Researcher: The surface this binder covers is mostly helical, a patch of nonpolar side chains and serines with an arginine at one edge. It belongs to an anti-sigma factor antagonist from Acidobacteriota, and the binder is an 80-residue minibinder.

Target: MLDIKERQTGDVTILDLEGSIIMGGGSARLRETVRRLIGQDRKNVVLNLADVKYIDSSGVGELVSSSVALGRASGYLKLLNLHGKVEEVLTLSSLLPFFELYEGESGKAKSDN

Starting binder: MSRLERFLEKNRDLLEEVIRKLKLSKDPKAKFRAEALEVFLDVVESDPDNDELTEILERMLKVHRKEVEKEAKKKKKKKQ

The predicted pose of the binder on its target:
């Protein structure tokens, strides 16, 4: 289950995510939210991952797909507070360098190469 | 011919071999890497003209190939 709370700061939409980005729920909810924002011409998106507990391969695919979709709309997807299990999963999948990381608050270690 | 088509012509067999070896590993991290690579390949194939996605797939293959090679090297040392 994934809860998404929306905040707007200037021309940046921050999505505060809580729960899990997995097949059958969280991935679909994230996709729907991002596509709606693009349709509203809100294409600069930051995902706040502070409260995301788990992500599976479907969730990783959705992060990439959402980043691509936002880029095609001339916006971006950035990750805030990447840490813990989500950081490990992105590192294991070799996709961590694909993402631009936002350092709005004190984050912990990024990728360990 | 797209960048993706050129990459797959040259690397489809290697990509499939890397995925297969990762799936055969008893390390759950390796199995996840195989799954992630498969899912990402589907994403790239759904947008085949996106050269940035193809470049990422190329990097993933290089990294995951190295991980497969590291695992093989560990098994050799364990036999010593």
């Amino acid at each position: 289950m994934l809860d998404i709370k929306e905040r707007q700061t200037g021309d940046v939409t921050i999505l505060d995510l809580e729960g899990s980005i997995i097949m059958g729920g969280g991935s679909a909810r994230l996709r729907e939210t991002v596509r709606r924002l693009i349709g509203q011409d809100r294409k600069n998106v930051v995902l706040n991952l502070a409260d995301v507990k788990y992500i599976d391969s479907s969730g990783v695919g959705e992060l990439v797909s959402s980043s691509v979709a936002l880029g095609r709309a001339s916006g971006y997807l950035k990750l805030l507070n990447l840490h813990g299990k989500v950081e490990e999963v992105l590192t294991l999948s070799s996709l961590l360098p694909f993402f631009e990381l936002y350092e709005g608050e004190s984050g912990k270690a990024k990728s360990d190469n | 011919m797209s960048r993706l088509e050129r990459f797959l012509e040259k690397n489809r067999d290697l990509l499939e071999e890397v995925i297969r070896k990762l799936k055969l590993s008893k390390d759950p991290k390796a199995k996840f890497r195989a799954e992630a690579l498969e899912v990402f390949l589907d994403v790239v194939e759904s947008d085949p003209d996106n050269d940035e996605l193809t470049e990422i797939l190329e990097r993933m293959l290089k990294v995951h190939r190295k991980e497969v090679e590291k695992e093989a090297k560990k098994k050799k040392k364990k036999k010593q």

Modeller: Every structure and binding effect here is computed rather than measured. At the start, the binder's second helix lies across target S57, V64, L92 and L95, its third helix reaches V68, S94 and F98, and the loop between them meets R72. Each candidate is compared with the parent sequence, the best design up to that point.

Researcher: Is the candidate with D47->N and E52->K worse at binding than the start?

Modeller: No, it's predicted to be better, and becomes the parent sequence. In the loop, D47 forms a salt bridge with target R72, whereas neutral N47 hydrogen-bonds to it and also rests against V68. Binder V39 and V43 gain contacts with target G61 and V64. Position 52, in the third helix, has no steady contact either way, and the substitutions' effects can't be separated.

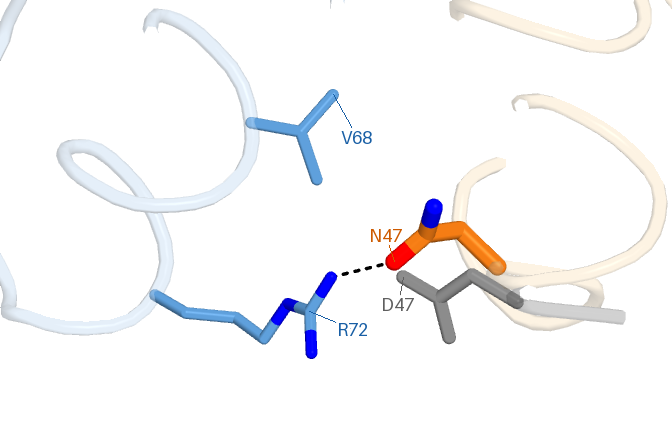
D47->N beside target V68 and R72, with the old side chain gray, the new one orange and target residues blue. In every panel, a dashed line is a polar contact in that particular model; only those that persist from model to model count as bonds in the text.

Researcher: How do R33->K and V43->I, in the second helix, affect the binder?

Modeller: They probably outperform the parent sequence by a wide margin, and both carry forward. K33 lies against target L92 as arginine does. The larger I43 keeps target V64 and adds G61, plausibly filling space over a residue with no side chain. Binder K52 also reaches target F98, though binder A36 and V39 lose contacts.

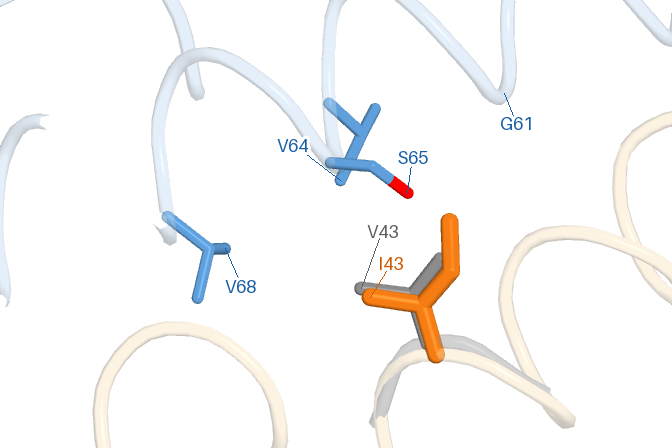
V43->I with target G61, V64, S65 and V68.

Researcher: Are K33->Y and K52->E expected to enhance or reduce affinity?

Modeller: They're expected to reduce it sharply. The lysines lie against target L92 and F98, but this candidate has no reliable docked structure to compare. A bulky ring at 33 or the reversed charge at 52 could be responsible.

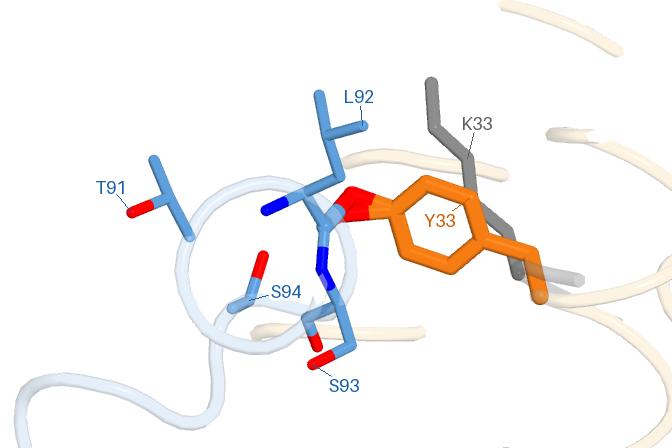
K33->Y near target L92, S93 and S94.

Researcher: Does A36->V bind worse than the parent sequence?

Modeller: No, the prediction is better, and it's kept. Alanine in the second helix only grazes target S57 and S93, while valine sits against both and reaches V60, which binder F32 stops touching. This lone substitution earns the credit, probably by filling a small hollow.

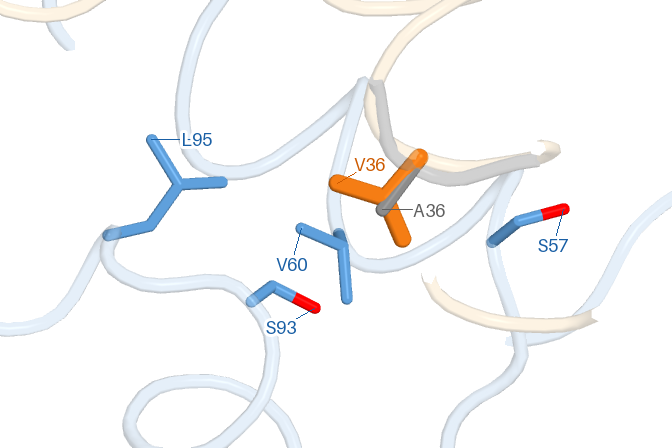
A36->V among target S57, V60, S93 and L95.

Researcher: What do you make of I43->T with H64->P?

Modeller: It probably falls far below the parent sequence. Smaller, polar T43 keeps target V64 but loses G61. In the third helix, P64 gives up histidine's contact with target S93, and proline may distort the backbone. Binder N47 also loses its hydrogen bond to target R72.

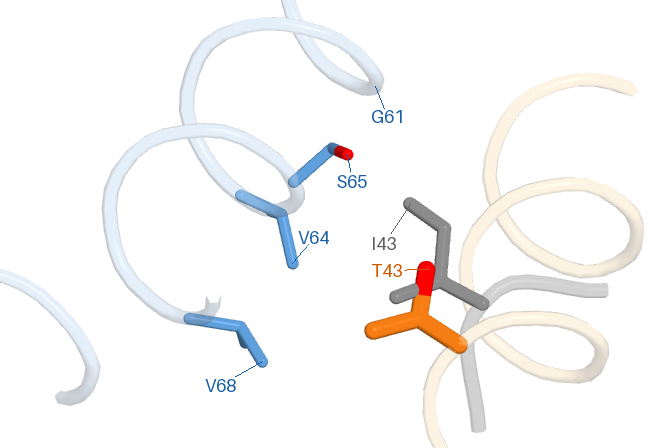
I43->T facing target G61, V64, S65 and V68.

Researcher: Should V18->T, V39->I and N47->H raise or lower affinity?

Modeller: Neither is expected, so the parent sequence stays. Position 18, in the first helix, has no steady target contact. I39 settles against target S57, which valine only brushes, and H47 trades the hydrogen bond to target R72 for packing against R72 and V68. That bond appears replaceable in this combination.

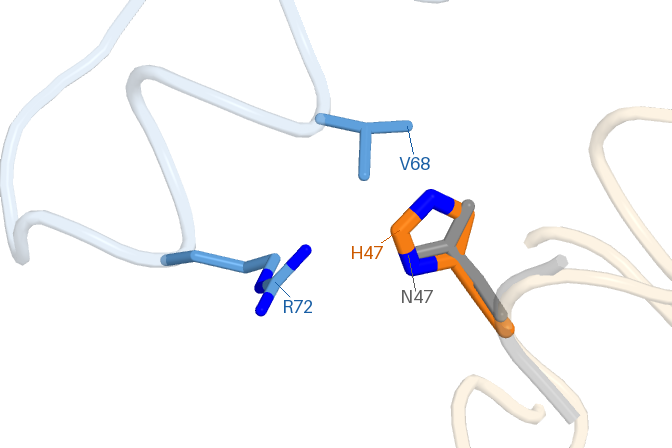
N47->H beside target V68 and R72.

Researcher: Is the candidate with E35->I and I43->A a weaker binder?

Modeller: Yes, it's predicted to be much weaker, with no dependable placement on the target. In the parent sequence, second-helix E35 only skims target S57, while I43 covers G61 and V64. Alanine would probably leave a gap there, though the change at 35 may matter too.

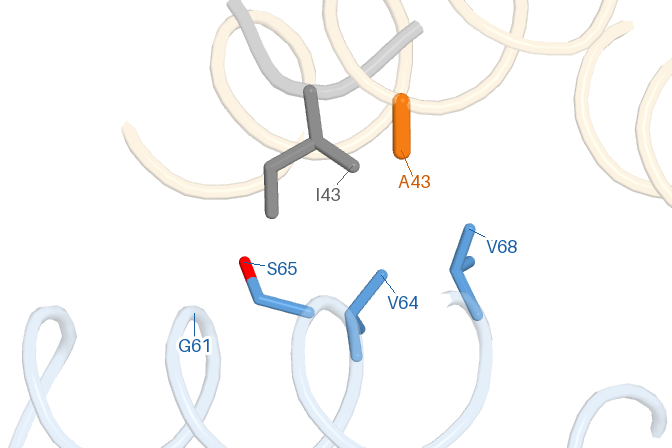
I43->A opposite target G61, V64, S65 and V68.

Researcher: How do K33->R and M60->Q compare with the parent sequence?

Modeller: They probably match it, and aren't adopted. Either basic residue at 33 lies along target L92, which hints that I43 drives the earlier gain. In the third helix, Q60 exchanges methionine's contact with target L95 for a hydrogen bond to the S93 backbone, perhaps an even trade.

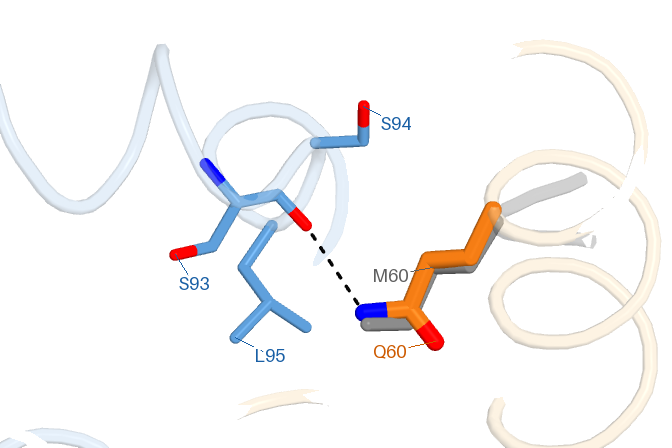
M60->Q near target S93, S94 and L95.

Researcher: Is V63->I expected to enhance or reduce affinity?

Modeller: It's expected to do neither. Both side chains, on the third helix, only graze S94 in the target's loop, so the extra carbon seems to find nothing to fill. Valine stays.

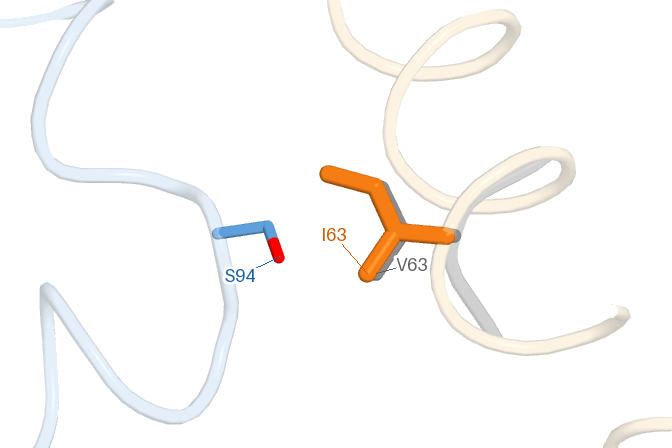
V63->I beside target S94.

Researcher: Do V36->A and N47->D make binding worse?

Modeller: Yes, far worse in the prediction. A36 loses target V60 and retains only a light touch on S57 and S93, although binder F32 regains V60. D47 restores the salt bridge with target R72, while binder K52 loses a backbone hydrogen bond to target F98. The salt bridge evidently doesn't rescue this pair of reversions.

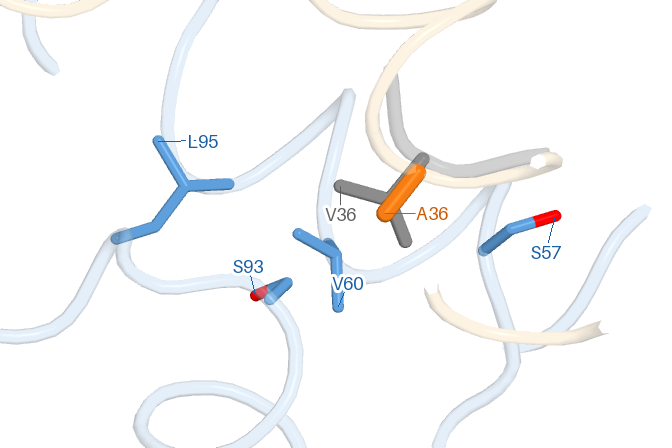
V36->A among target S57, V60, S93 and L95.

Researcher: Assess K29->R together with D49->N.

Modeller: They probably perform like the parent sequence, which stays. Arginine at 29, in the second helix, leans on target L92 just as lysine does, presumably through its nonpolar stem. Loop position 49 makes no lasting target contact in either form.

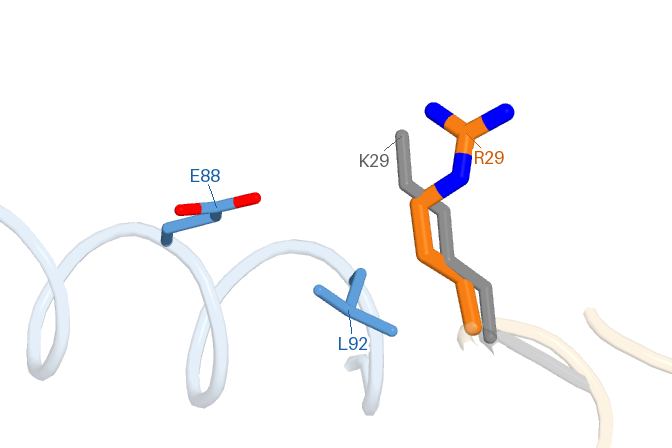
K29->R near target E88 and L92.

Researcher: Which way should E35->K, F40->Q and R59->K move affinity?

Modeller: It's expected to drop steeply, and no trustworthy complex emerges. In the parent sequence, second-helix F40 covers target V64 and L95, while E35 and third-helix R59 only brush target S57 and P97. A polar amide facing those nonpolar residues is a plausible cause, but it isn't isolated.

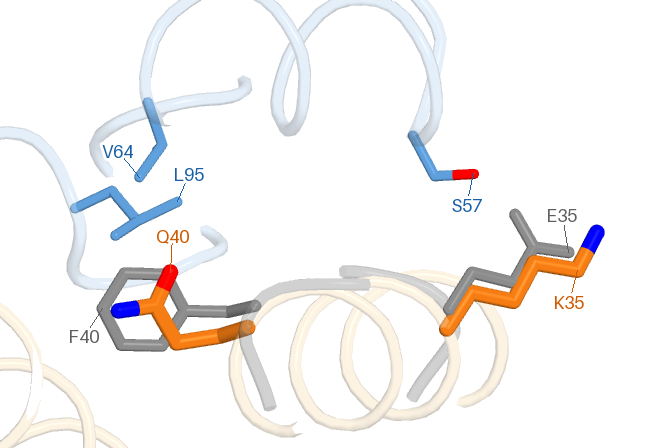
F40->Q and E35->K with target S57, V64 and L95.

Researcher: Is the candidate with N50->Y and R59->A worse at binding?

Modeller: No, it's predicted to be comparable, and isn't kept. Loop residue Y50 lies against target V68 and R72, where asparagine only skims V68, and A59 loses the light touch on target P97. Binder M60 gains target S94 as binder V36 loses target V60, so gains and losses may cancel.

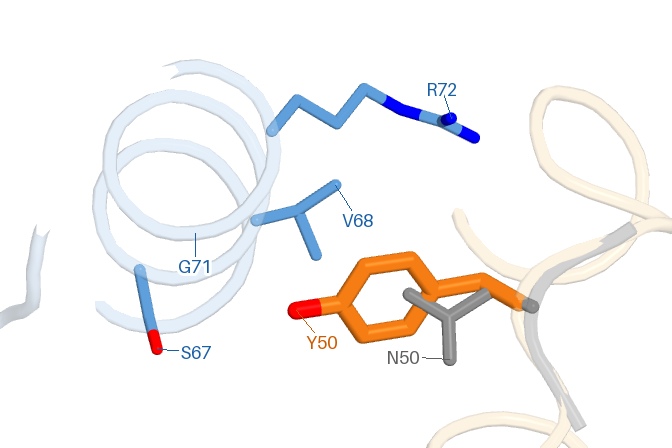
N50->Y beside target S67, V68, G71 and R72.

Researcher: How does the binder fare with N47->I and I56->F?

Modeller: It probably underperforms badly. I47 touches target V68 but cannot hydrogen-bond to R72. In the third helix, F56 leaves target F98 for S94 and L95. Binder V39 and P48 gain contacts, but I43, L53 and M60 lose target V64, V68 and L95 respectively, suggesting that the bulky ring disturbs the fit.

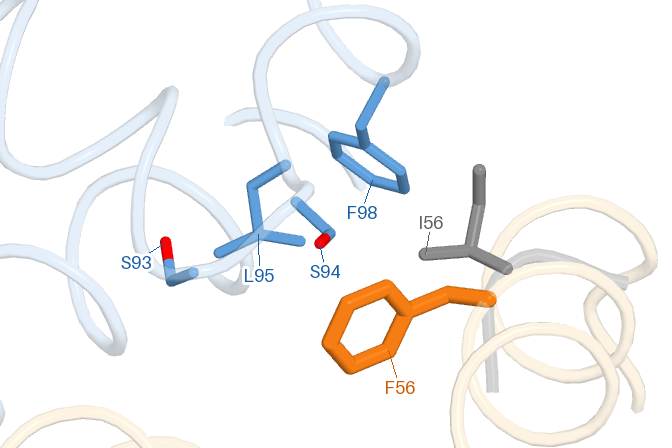
I56->F with target S93, S94, L95 and F98.

Researcher: Would F32->Y, V36->I and K52->A enhance or reduce affinity?

Modeller: They're expected to reduce it. F32, in the second helix, contacts target D56, S57, V89 and L92, whereas Y32 merely grazes Y54 and I55, perhaps because its hydroxyl fits poorly. I36 keeps valine's partners, and A52 loses both packing and hydrogen bonding with target F98. A new salt bridge from binder K29 to target E88 apparently doesn't compensate.

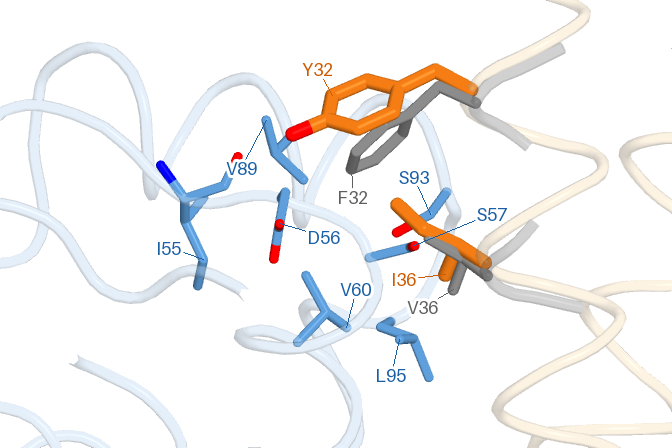
V36->I and F32->Y near target I55, D56, S57, V60, V89 and S93.

Researcher: Is the candidate with E35->A, D49->Q and N50->T worse than the parent sequence?

Modeller: Yes, the modelled binding is much worse. Position 35 still skims target S57, 49 still has no steady partner, and 50 loses only a faint touch on target V68. These contacts don't explain so large a drop.

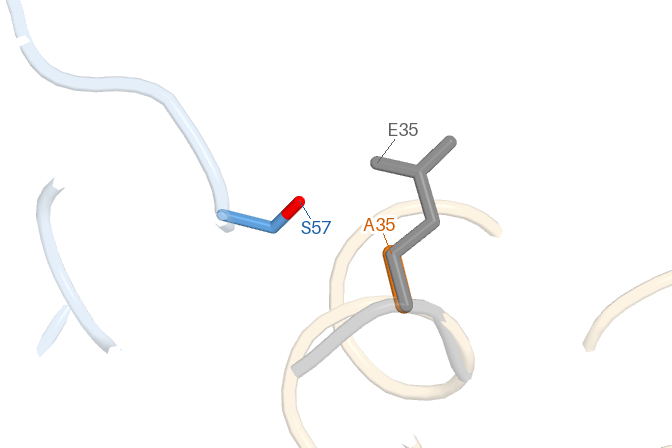
E35->A beside target S57.

Researcher: Evaluate K33->M, V36->M and F40->L.

Modeller: Together they probably fall well short of the parent sequence. M33 only brushes target L92 and S93, M36 keeps target S57 and V60 but loses S93, and L40 keeps target L95 but loses V64. Binder I56 takes over from M60 against L95. All the new side chains are nonpolar, so shape seems to matter beyond hydrophobicity.

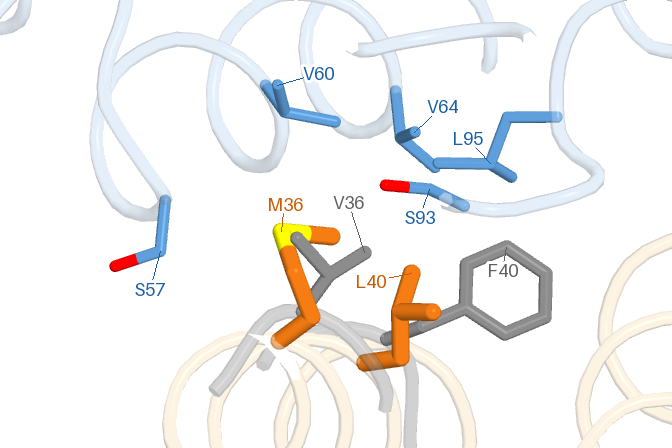
V36->M and F40->L with target S57, V60, V64, S93 and L95.

Researcher: Are F32->L, I56->T and K62->R expected to enhance or reduce affinity?

Modeller: They're expected to enhance it, and all carry forward. L32 retains only target V89 from phenylalanine's partners, T56 keeps target F98, and third-helix position 62 has no steady contact either way. Binder V39 gains target S57, M60 gains target S94, and R59 hydrogen-bonds to that serine's backbone. Smaller side chains may let the helices settle closer, though no single substitution can be credited.

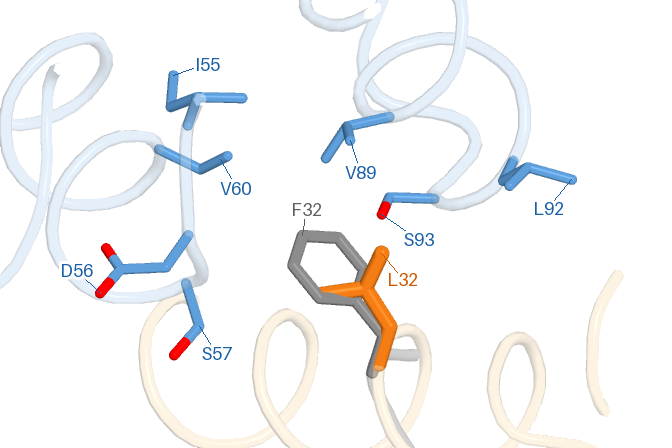
F32->L near target D56, S57, V89 and L92.

Researcher: Do E35->Q and L53->R weaken binding?

Modeller: Yes, they're predicted to weaken it greatly. Q35 turns a light touch on target S57 into packing and a hydrogen bond. But third-helix R53 keeps only target V68, where leucine also covers F98. Binder K52 loses its hold on F98 too, and binder V39 leaves S57. A charge may be ill suited to that nonpolar patch, although losing E35 could contribute.

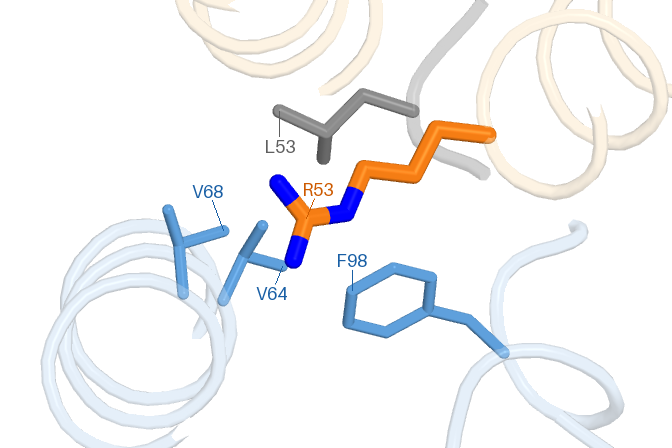
L53->R facing target V64, V68 and F98.

Researcher: Which design is best overall?

Modeller: The one carrying F32->L, R33->K, A36->V, V43->I, D47->N, E52->K, I56->T and K62->R. It's predicted to bind far better than the start, with a confidently modelled interface.

Final binder: MSRLERFLEKNRDLLEEVIRKLKLSKDPKAKLKAEVLEVFLDIVESNPDNDKLTETLERMLRVHRKEVEKEAKKKKKKKQ

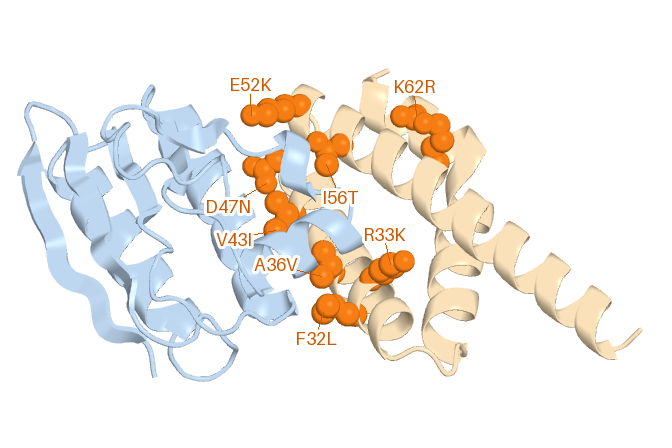
The whole final complex, with the target pale blue, the binder pale orange and side chains that differ from the start as orange spheres.

Researcher: What does this target want from a binder?

Modeller: The predictions favor closely fitted nonpolar side chains at the center: binder V36 against target S57, V60 and S93, F40 over V64 and L95, I43 over G61 and V64, and L53 on V68 and F98. Only V36 is supported by a lone substitution; the rest are inferred from combinations.

Around that center, they favor lysine or arginine at binder 29 and 33 along target L92, and a neutral polar residue at 47 beside target R72. Binder K52 and R59 supply hydrogen bonds to the backbone of target F98 and S94, and H64 rests on target S93. Modest side chains, leucine at 32 and threonine at 56, appear to suit target V89 and F98.

The predictions argue against shrinking binder 36 or 43, making 40 or 53 polar, putting a ring at 56, or introducing proline at 64. Binder E35 also looks worth keeping: every candidate that replaces it is predicted to be far worse, although each has other substitutions and its contacts don't reveal why.